Engineer: The target is a SnoaL-like domain protein from Actinomycetota: MTDQASGLQIDVDNAATVQTFLSSLQDEDYETADRLLADQAEWQNVGFPTVRGRDRIIGMMRRGQGRFRFEVKIHRIAAEGNAVLTERTDALEFGPVRLQFWVCGVFEVHDGRITLWRDYFDMFDFLKATVRGIAATVFPSLRPTM

The starting antibody Fv, numbered sequentially along each chain, is: VH: QVQLVQSGAEVKKPGSSVKVSCKASGGLIRVMVISWVRQAPGQGLEWMGWIDPYYGKTNYAQKFQGRVIITADESSNTAYMELNSLKSEDTAVYYCAKNHIDLTGTSRGVKRLYIDIWGQGTMVTVSS VL: DIVLTQTPLSLPVSLGDQASISCRSSQSLLDSSGNTYLHWYLQKPGQSPKLLIYKVSNRASGVPDRFSGSGSGTDFTLKISRVEAEDLGVYFCSQTLDPARITFGAGTKLELK

Predicted starting complex, target first:
Amino acid sequence: MTDQASGLQIDVDNAATVQTFLSSLQDEDYETADRLLADQAEWQNVGFPTVRGRDRIIGMMRRGQGRFRFEVKIHRIAAEGNAVLTERTDALEFGPVRLQFWVCGVFEVHDGRITLWRDYFDMFDFLKATVRGIAATVFPSLRPTM
Amino acid sequence: QVQLVQSGAEVKKPGSSVKVSCKASGGLIRVMVISWVRQAPGQGLEWMGWIDPYYGKTNYAQKFQGRVIITADESSNTAYMELNSLKSEDTAVYYCAKNHIDLTGTSRGVKRLYIDIWGQGTMVTVSS
Amino acid sequence: DIVLTQTPLSLPVSLGDQASISCRSSQSLLDSSGNTYLHWYLQKPGQSPKLLIYKVSNRASGVPDRFSGSGSGTDFTLKISRVEAEDLGVYFCSQTLDPARITFGAGTKLELK
Repeated sequence: MTDQASGLQIDVDNAATVQTFLSSLQDEDYETADRLLADQAEWQNVGFPTVRGRDRIIGMMRRGQGRFRFEVKIHRIAAEGNAVLTERTDALEFGPVRLQFWVCGVFEVHDGRITLWRDYFDMFDFLKATVRGIAATVFPSLRPTM
Repeated sequence: QVQLVQSGAEVKKPGSSVKVSCKASGGLIRVMVISWVRQAPGQGLEWMGWIDPYYGKTNYAQKFQGRVIITADESSNTAYMELNSLKSEDTAVYYCAKNHIDLTGTSRGVKRLYIDIWGQGTMVTVSS
Repeated sequence: DIVLTQTPLSLPVSLGDQASISCRSSQSLLDSSGNTYLHWYLQKPGQSPKLLIYKVSNRASGVPDRFSGSGSGTDFTLKISRVEAEDLGVYFCSQTLDPARITFGAGTKLELK
């Protein structure tokens, strides 16, 4: 069916948009990330305040460059219409500390641009990852890897 | 990981045209800046131009202005370089390459670039 | 156009030697933001070029720390602290201060004595 074939292509395109966005953050390619965000994009980390607007999101990323590094491993990705769901392992590095944890994220993509980036992660797992990341600065065998 | 895969080698006669393709994977052409660079046998590297499909902008080296056409097809995730009015001096390996867009300013246009990822190259031979 | 002059054009070495390659620009490559747009590429035999160093001194991902870049203004240097067999090939400097007129040096061939 023409509508079914168009829907599958939109799903592939939206998944590729999210994959490219996450890869760009890992590569510190914030111009690519900026080009993939909608003007009024929202970055939500559930349990924390929402960051609203492309300029604010990208500005935070650019100001953090050199002090923070982001790594991502996408385990699963699926798109249905405008929604893209991901299961990931994310790592944040700042100085000697590496914080590595599980994330499920929901993205919304409209006209090839991300309008919503919402990440869910368990707060207890995040706390354990934080403790492990700090402890690894003294006991290097504890350093998490992907 | 972004990869650029180019079309195969071509043999052309003087006066004809060639169109080399460059397919991206692991990234989206619509948000990249793609340069074309050539290397004559035993010679150095010569930049030909770039395309920024996001803003619909091209830039061509003065030497190639009027002979080169660089395009991008977002639906196939492929960039193209067409070189017209071929001469024997155009015999070279032609590379497509992705530019990194430097982040030291806030801009929605092309500001500062450096090539970070190269295609495998396409040999174009122009002979009678 | 900004001309980049590399010296030497050929650099014979023994494995384990330190190597030093110079690139001189016809004009300053420093922009108004304080960044300098001089980059280094290695082209191994039969391969496409690969980025080694960007913006004078920053190593690209996966580049060993035996490679280092330095310099300012018009004079730039690439150093290899201990040459290995995999380092053999042609090294090019490139400038992107003018993104409408990107240029390359002529290349320096690093080869075994």

Analyst: Everything said here about structures and binding comes from computed predictions, not measurements.

Engineer: After VH L28->V/L103->I, how well does this binder bind?

Analyst: Probably far less well, with no reliable pose predicted. L28 in CDR-H1 lies against the target's helical A16, T17 and T20, and L103 in CDR-H3 against target E31. Both replacements branch nearer the backbone and may fit poorly, though either could be responsible. The starting design remains the template.

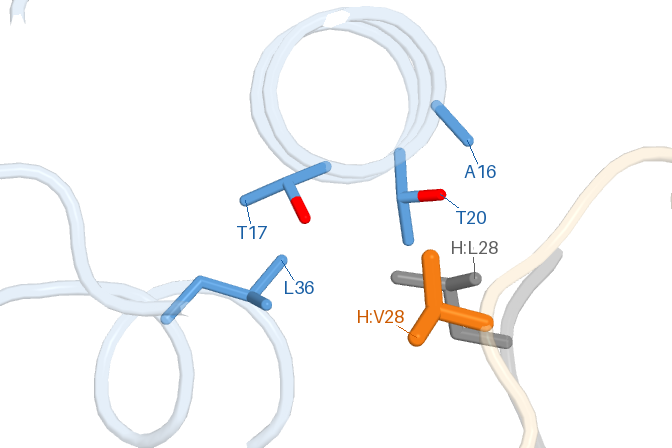
VH L28->V beside target A16, T17, T20 and L36, with the old side chain gray, the new one orange and the target blue. These views use one predicted model apiece and draw its polar contacts as dashes; the text goes by what most predictions agree on, which may be fewer bonds.

Engineer: Is binding gained or reduced with VL N35->E?

Analyst: Neither; it is predicted to be about unchanged. This CDR-L1 position makes no lasting target contact with either side chain, so the mutation is dropped.

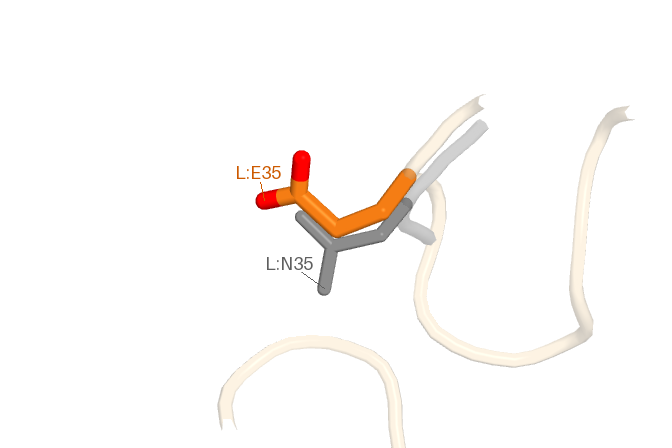
VL N35->E, with no target residue near enough to draw.

Engineer: Does VH S107->L improve complementarity with the target?

Analyst: No, predicted binding stays about level. Unlike serine, leucine reaches from CDR-H3 to target I58, and VH K111 now meets target E31. These contacts bring no evident benefit, and the template keeps serine.

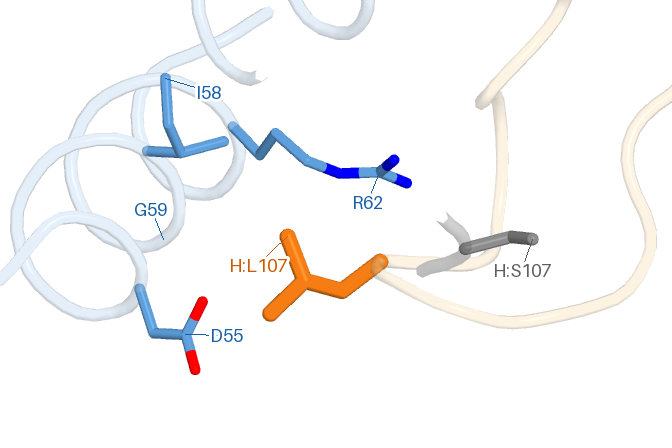
VH S107->L, old binder overlaid on the new pose, near target D55, I58, G59 and R62.

Engineer: Weaker or stronger: the binder with VH T104->E/G109->E?

Analyst: Stronger, by prediction, and this becomes the template. Neither CDR-H3 position steadily touches the target before or after, so contacts don't explain it. The glutamates may influence the loop's shape or charge balance, but their contributions can't be separated.

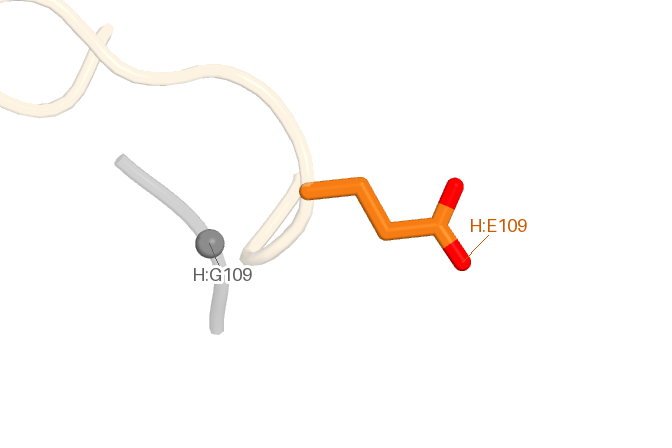
VH G109->E, with no target residue within drawing range.

Engineer: Would the VH R112->G variant outcompete that template?

Analyst: Yes, the predictions suggest it would, so it becomes the template, with both glutamates retained. Neither arginine nor glycine holds a target contact here, but VH L103 gains packing against target D34. Perhaps the small, flexible glycine lets CDR-H3 settle more comfortably.

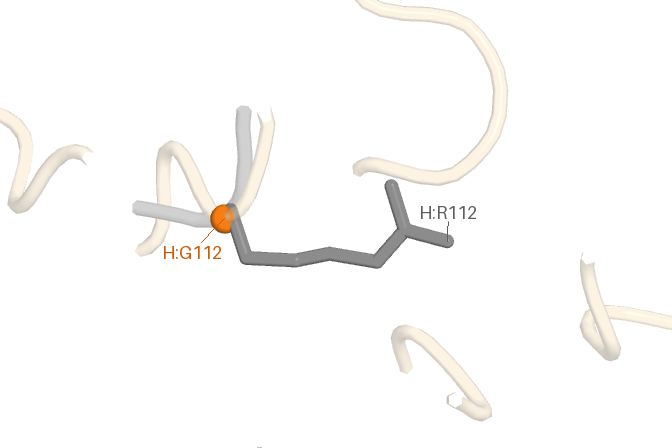
VH R112->G, with no target residue close enough to show.

Engineer: Would VH D52->T/Y54->S make a stronger or a weaker candidate?

Analyst: Much weaker, it seems, with no dependable pose modelled. In the template's CDR-H2, D52 forms a salt bridge with target R35, while the Y54 ring rests against target R35 and R113. Small neutral side chains supply neither the charge nor the broad surface. Both original residues stay.

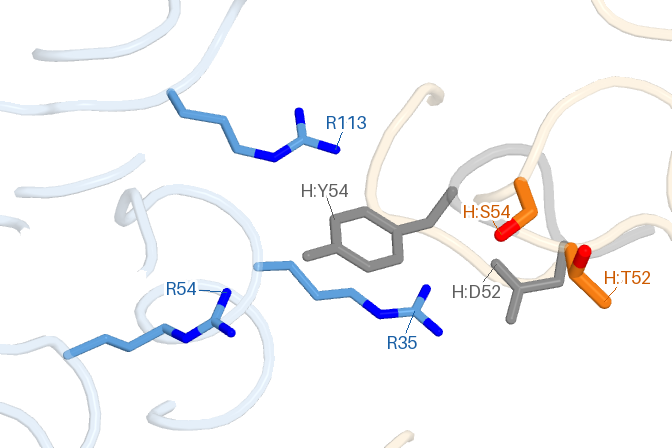
VH D52->T/Y54->S, overlaid on the earlier pose, with target R35, R54 and R113.

Engineer: How well does it bind after VH R108->H?

Analyst: Probably less well. R108 in CDR-H3 forms salt bridges with target D34 and D55 and lies against target R54, despite their like charges. Histidine, shorter and mostly uncharged, keeps none of this. VH L103 picks up target Y30 and R62, apparently without compensating, so the template is unchanged.

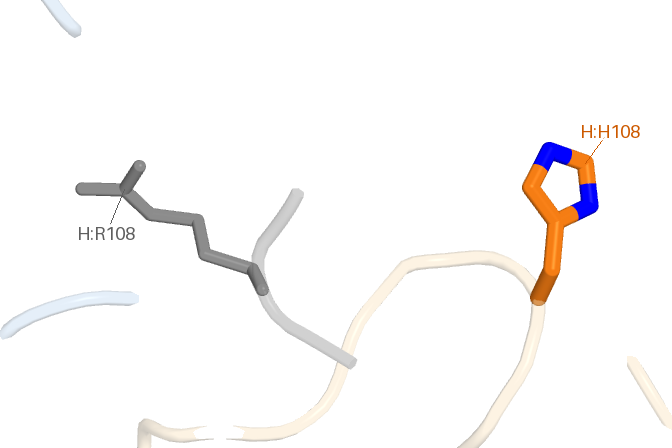
VH R108->H, old binder overlaid on the new pose, with no target residue near enough to draw.

Engineer: Does VH R30->W/Y54->M gain or reduce binding?

Analyst: It sharply reduces predicted binding, leaving no trustworthy pose. R30 in CDR-H1 hydrogen-bonds to target T17 and the backbone of target G112, an arrangement bulky tryptophan is unlikely to reproduce. Methionine also removes the ring lying on target R35 and R113. Either loss could matter, and the pair is dropped.

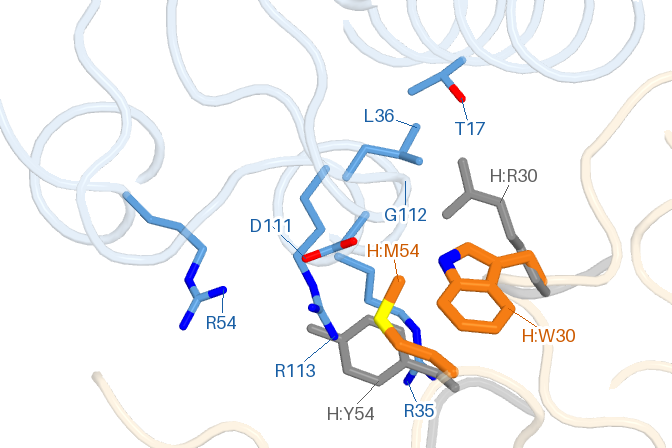
VH R30->W/Y54->M among target T17, R35, L36, R54, D111, G112 and R113.

Engineer: Does VH D52->G/L103->Y improve the fit?

Analyst: No, predicted binding worsens greatly, and the placement becomes uncertain. Glycine cannot pair with target R35, while tyrosine may be too large for leucine's spot against target E31 and D34. The blame can't be divided, and the template stands.

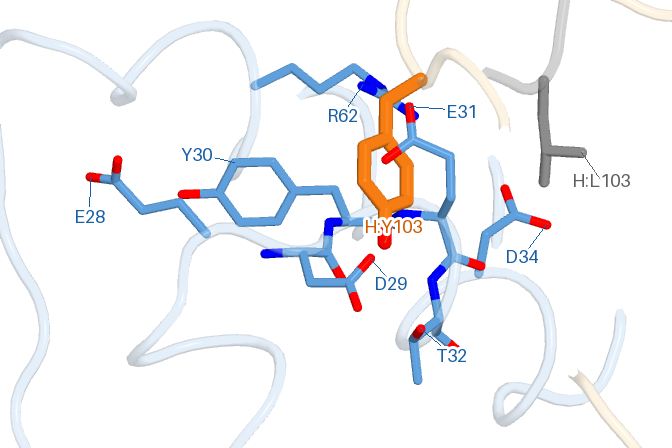
VH L103->Y, overlaid on the earlier pose, near target E28, D29, Y30, E31, T32, D34 and R62.

Engineer: Is the binder weaker or stronger with VH D52->Q/R108->Y?

Analyst: Far weaker in the prediction, so neither mutation is kept. The salt bridges to target R35, D34 and D55 disappear and the binder adopts another pose, with Q52 grazing target Q9 and V12, and Y108 resting on target I10. Those charge pairs plausibly help locate the binder.

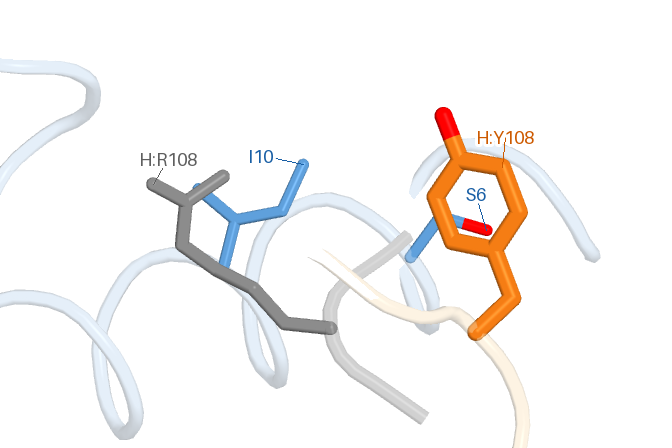
VH R108->Y, old binder overlaid on the new pose, with target S6 and I10.

Engineer: Would VH Y55->G outcompete the template?

Analyst: Plausibly not; they look evenly matched in the predictions. This CDR-H2 tyrosine only brushes target R35, and glycine gives up that touch at little apparent cost. The template keeps Y55.

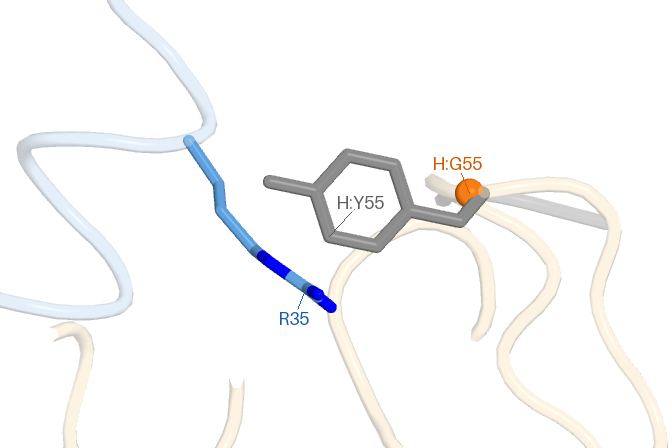
VH Y55->G beside target R35.

Engineer: Is VH Y54->A/V110->D a stronger or a weaker candidate?

Analyst: A much weaker one, the predictions suggest, and it is dropped. A54 still touches target R35, and its backbone hydrogen-bonds to target R113. In CDR-H3, D110 turns valine's faint contact with R35 into a salt bridge, and VH Y55 engages target D34 and R35. However, VH V31 loses its backbone hydrogen bond to R35, and VH L103 leaves target E31. The new polar contacts may not repay the lost packing.

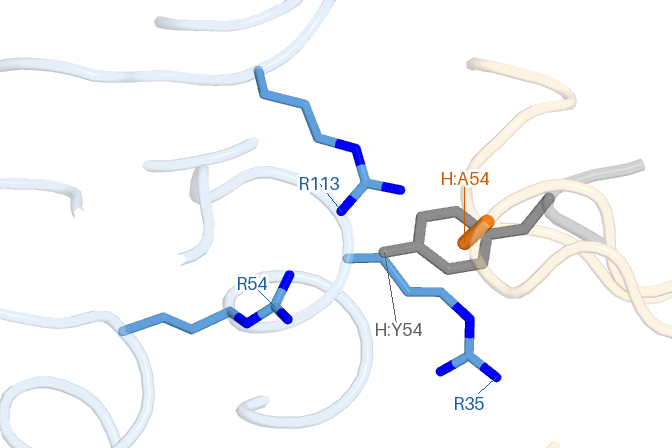
VH Y54->A with target R35, R54 and R113.

Engineer: And after VH Y54->D/V110->T, how well does it bind?

Analyst: Probably far less well, so the template stays. D54 makes salt bridges with target R35 and R113, T110 has no stable contact, and VH V31 again loses its hydrogen bond to R35. Exposed salt bridges compete with water and may be worth less than a ring against those arginines, although T110 could share the blame.

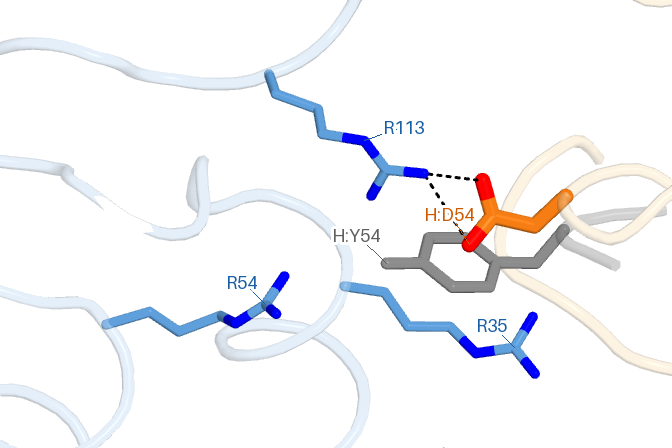
VH Y54->D facing target R35, R54 and R113.

Engineer: With VH R108->Y alone, is binding gained or reduced?

Analyst: Greatly reduced, by prediction. Tyrosine holds no target contact, giving up the bridges to D34 and D55, and VH I101 comes off target R35. VH E104 pairs with target R62, and VH L103 meets target Y30 and R62, but that seems insufficient. As with histidine, the missing long, positive side chain is the likely cause. R108 stays.

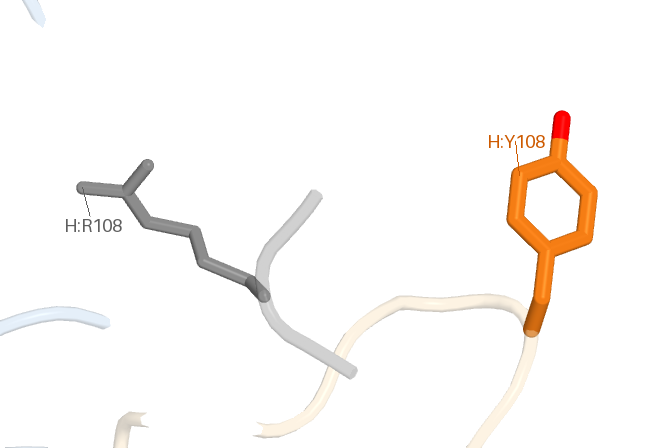
VH R108->Y, old binder overlaid on the new pose, with no target residue within drawing range.

Engineer: Does VH R30->K/R108->N improve complementarity?

Analyst: No, modelled binding is far worse, and the template is retained. K30 keeps the hydrogen bond to the target's G112 backbone but loses the one to T17. Short, neutral N108 abandons target D34 and D55, and VH I101 again leaves target R35. The other mutations at VH 108 suggest asparagine could explain much of this, so lysine's own cost is unclear.

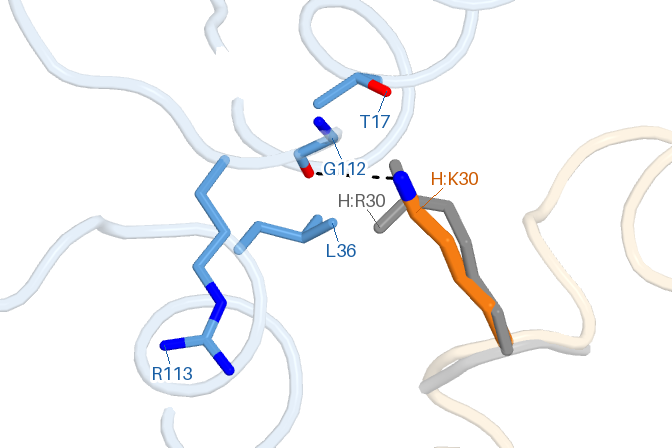
VH R30->K near target T17, L36, G112 and R113.

Engineer: Weaker or stronger with VH I101->N/L103->K?

Analyst: Much weaker, as modelled, and neither is kept. In CDR-H3, N101 still touches target E31 but loses R35. K103 gains a salt bridge to E31 and a backbone hydrogen bond to target R62, but loses D34. The pose shifts, and VH Y54 no longer rests on target R113. Nonpolar packing may suit this patch better, charged though it is.

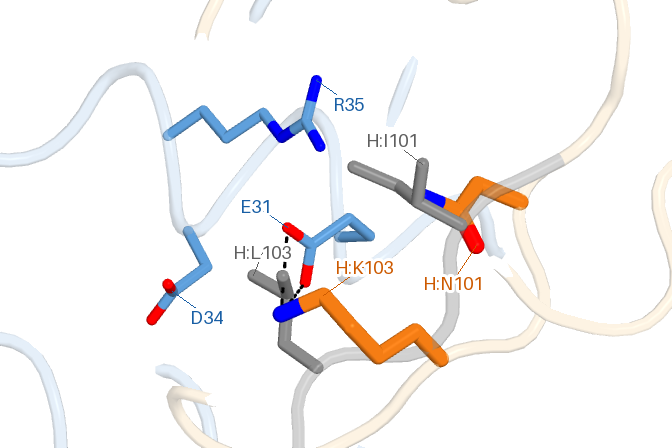
VH I101->N/L103->K beside target E31, D34 and R35.

Engineer: Which design comes out best overall?

Analyst: The template carrying VH T104->E/G109->E/R112->G, which has a confidently modelled interface and is predicted to bind far better than the start: VH: QVQLVQSGAEVKKPGSSVKVSCKASGGLIRVMVISWVRQAPGQGLEWMGWIDPYYGKTNYAQKFQGRVIITADESSNTAYMELNSLKSEDTAVYYCAKNHIDLEGTSREVKGLYIDIWGQGTMVTVSS VL: DIVLTQTPLSLPVSLGDQASISCRSSQSLLDSSGNTYLHWYLQKPGQSPKLLIYKVSNRASGVPDRFSGSGSGTDFTLKISRVEAEDLGVYFCSQTLDPARITFGAGTKLELK

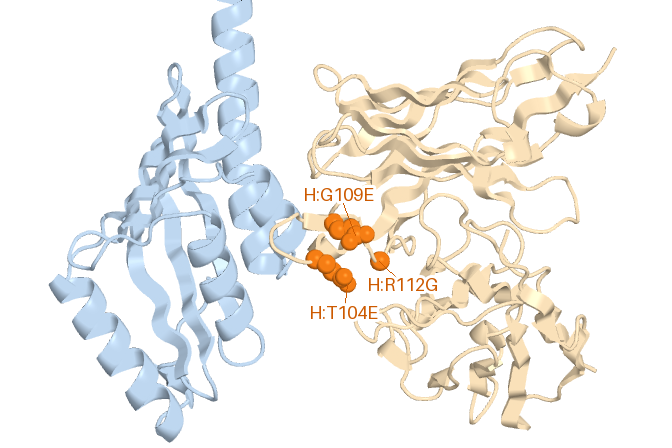
The final complex, target pale blue and binder pale orange, with side chains that differ from the start as orange spheres.

Engineer: What does this target want from a binder?

Analyst: The predictions favor a VH-led interface around target R35, with an acid at VH 52 to pair with it, tyrosine at VH 54 lying across it and R113, and VH V31 contacting it and L36. They favor arginine at VH 108 for target D34 and D55, and arginine at VH 30 for target T17 and G112. Aliphatic side chains complete the fit: VH L28 on target A16 and T20, and VH I101 and L103 around target E31, D34 and R35. Of these, only R108 is changed on its own, so the case for the others is less direct.

The predictions argue against removing the charge pairs or trading packing for extra salt bridges, even where the target's charge seems inviting. They favor keeping the contact residues and tuning the CDR-H3 positions that don't touch the target, here with glutamates at VH 104 and 109 together, and glycine at VH 112.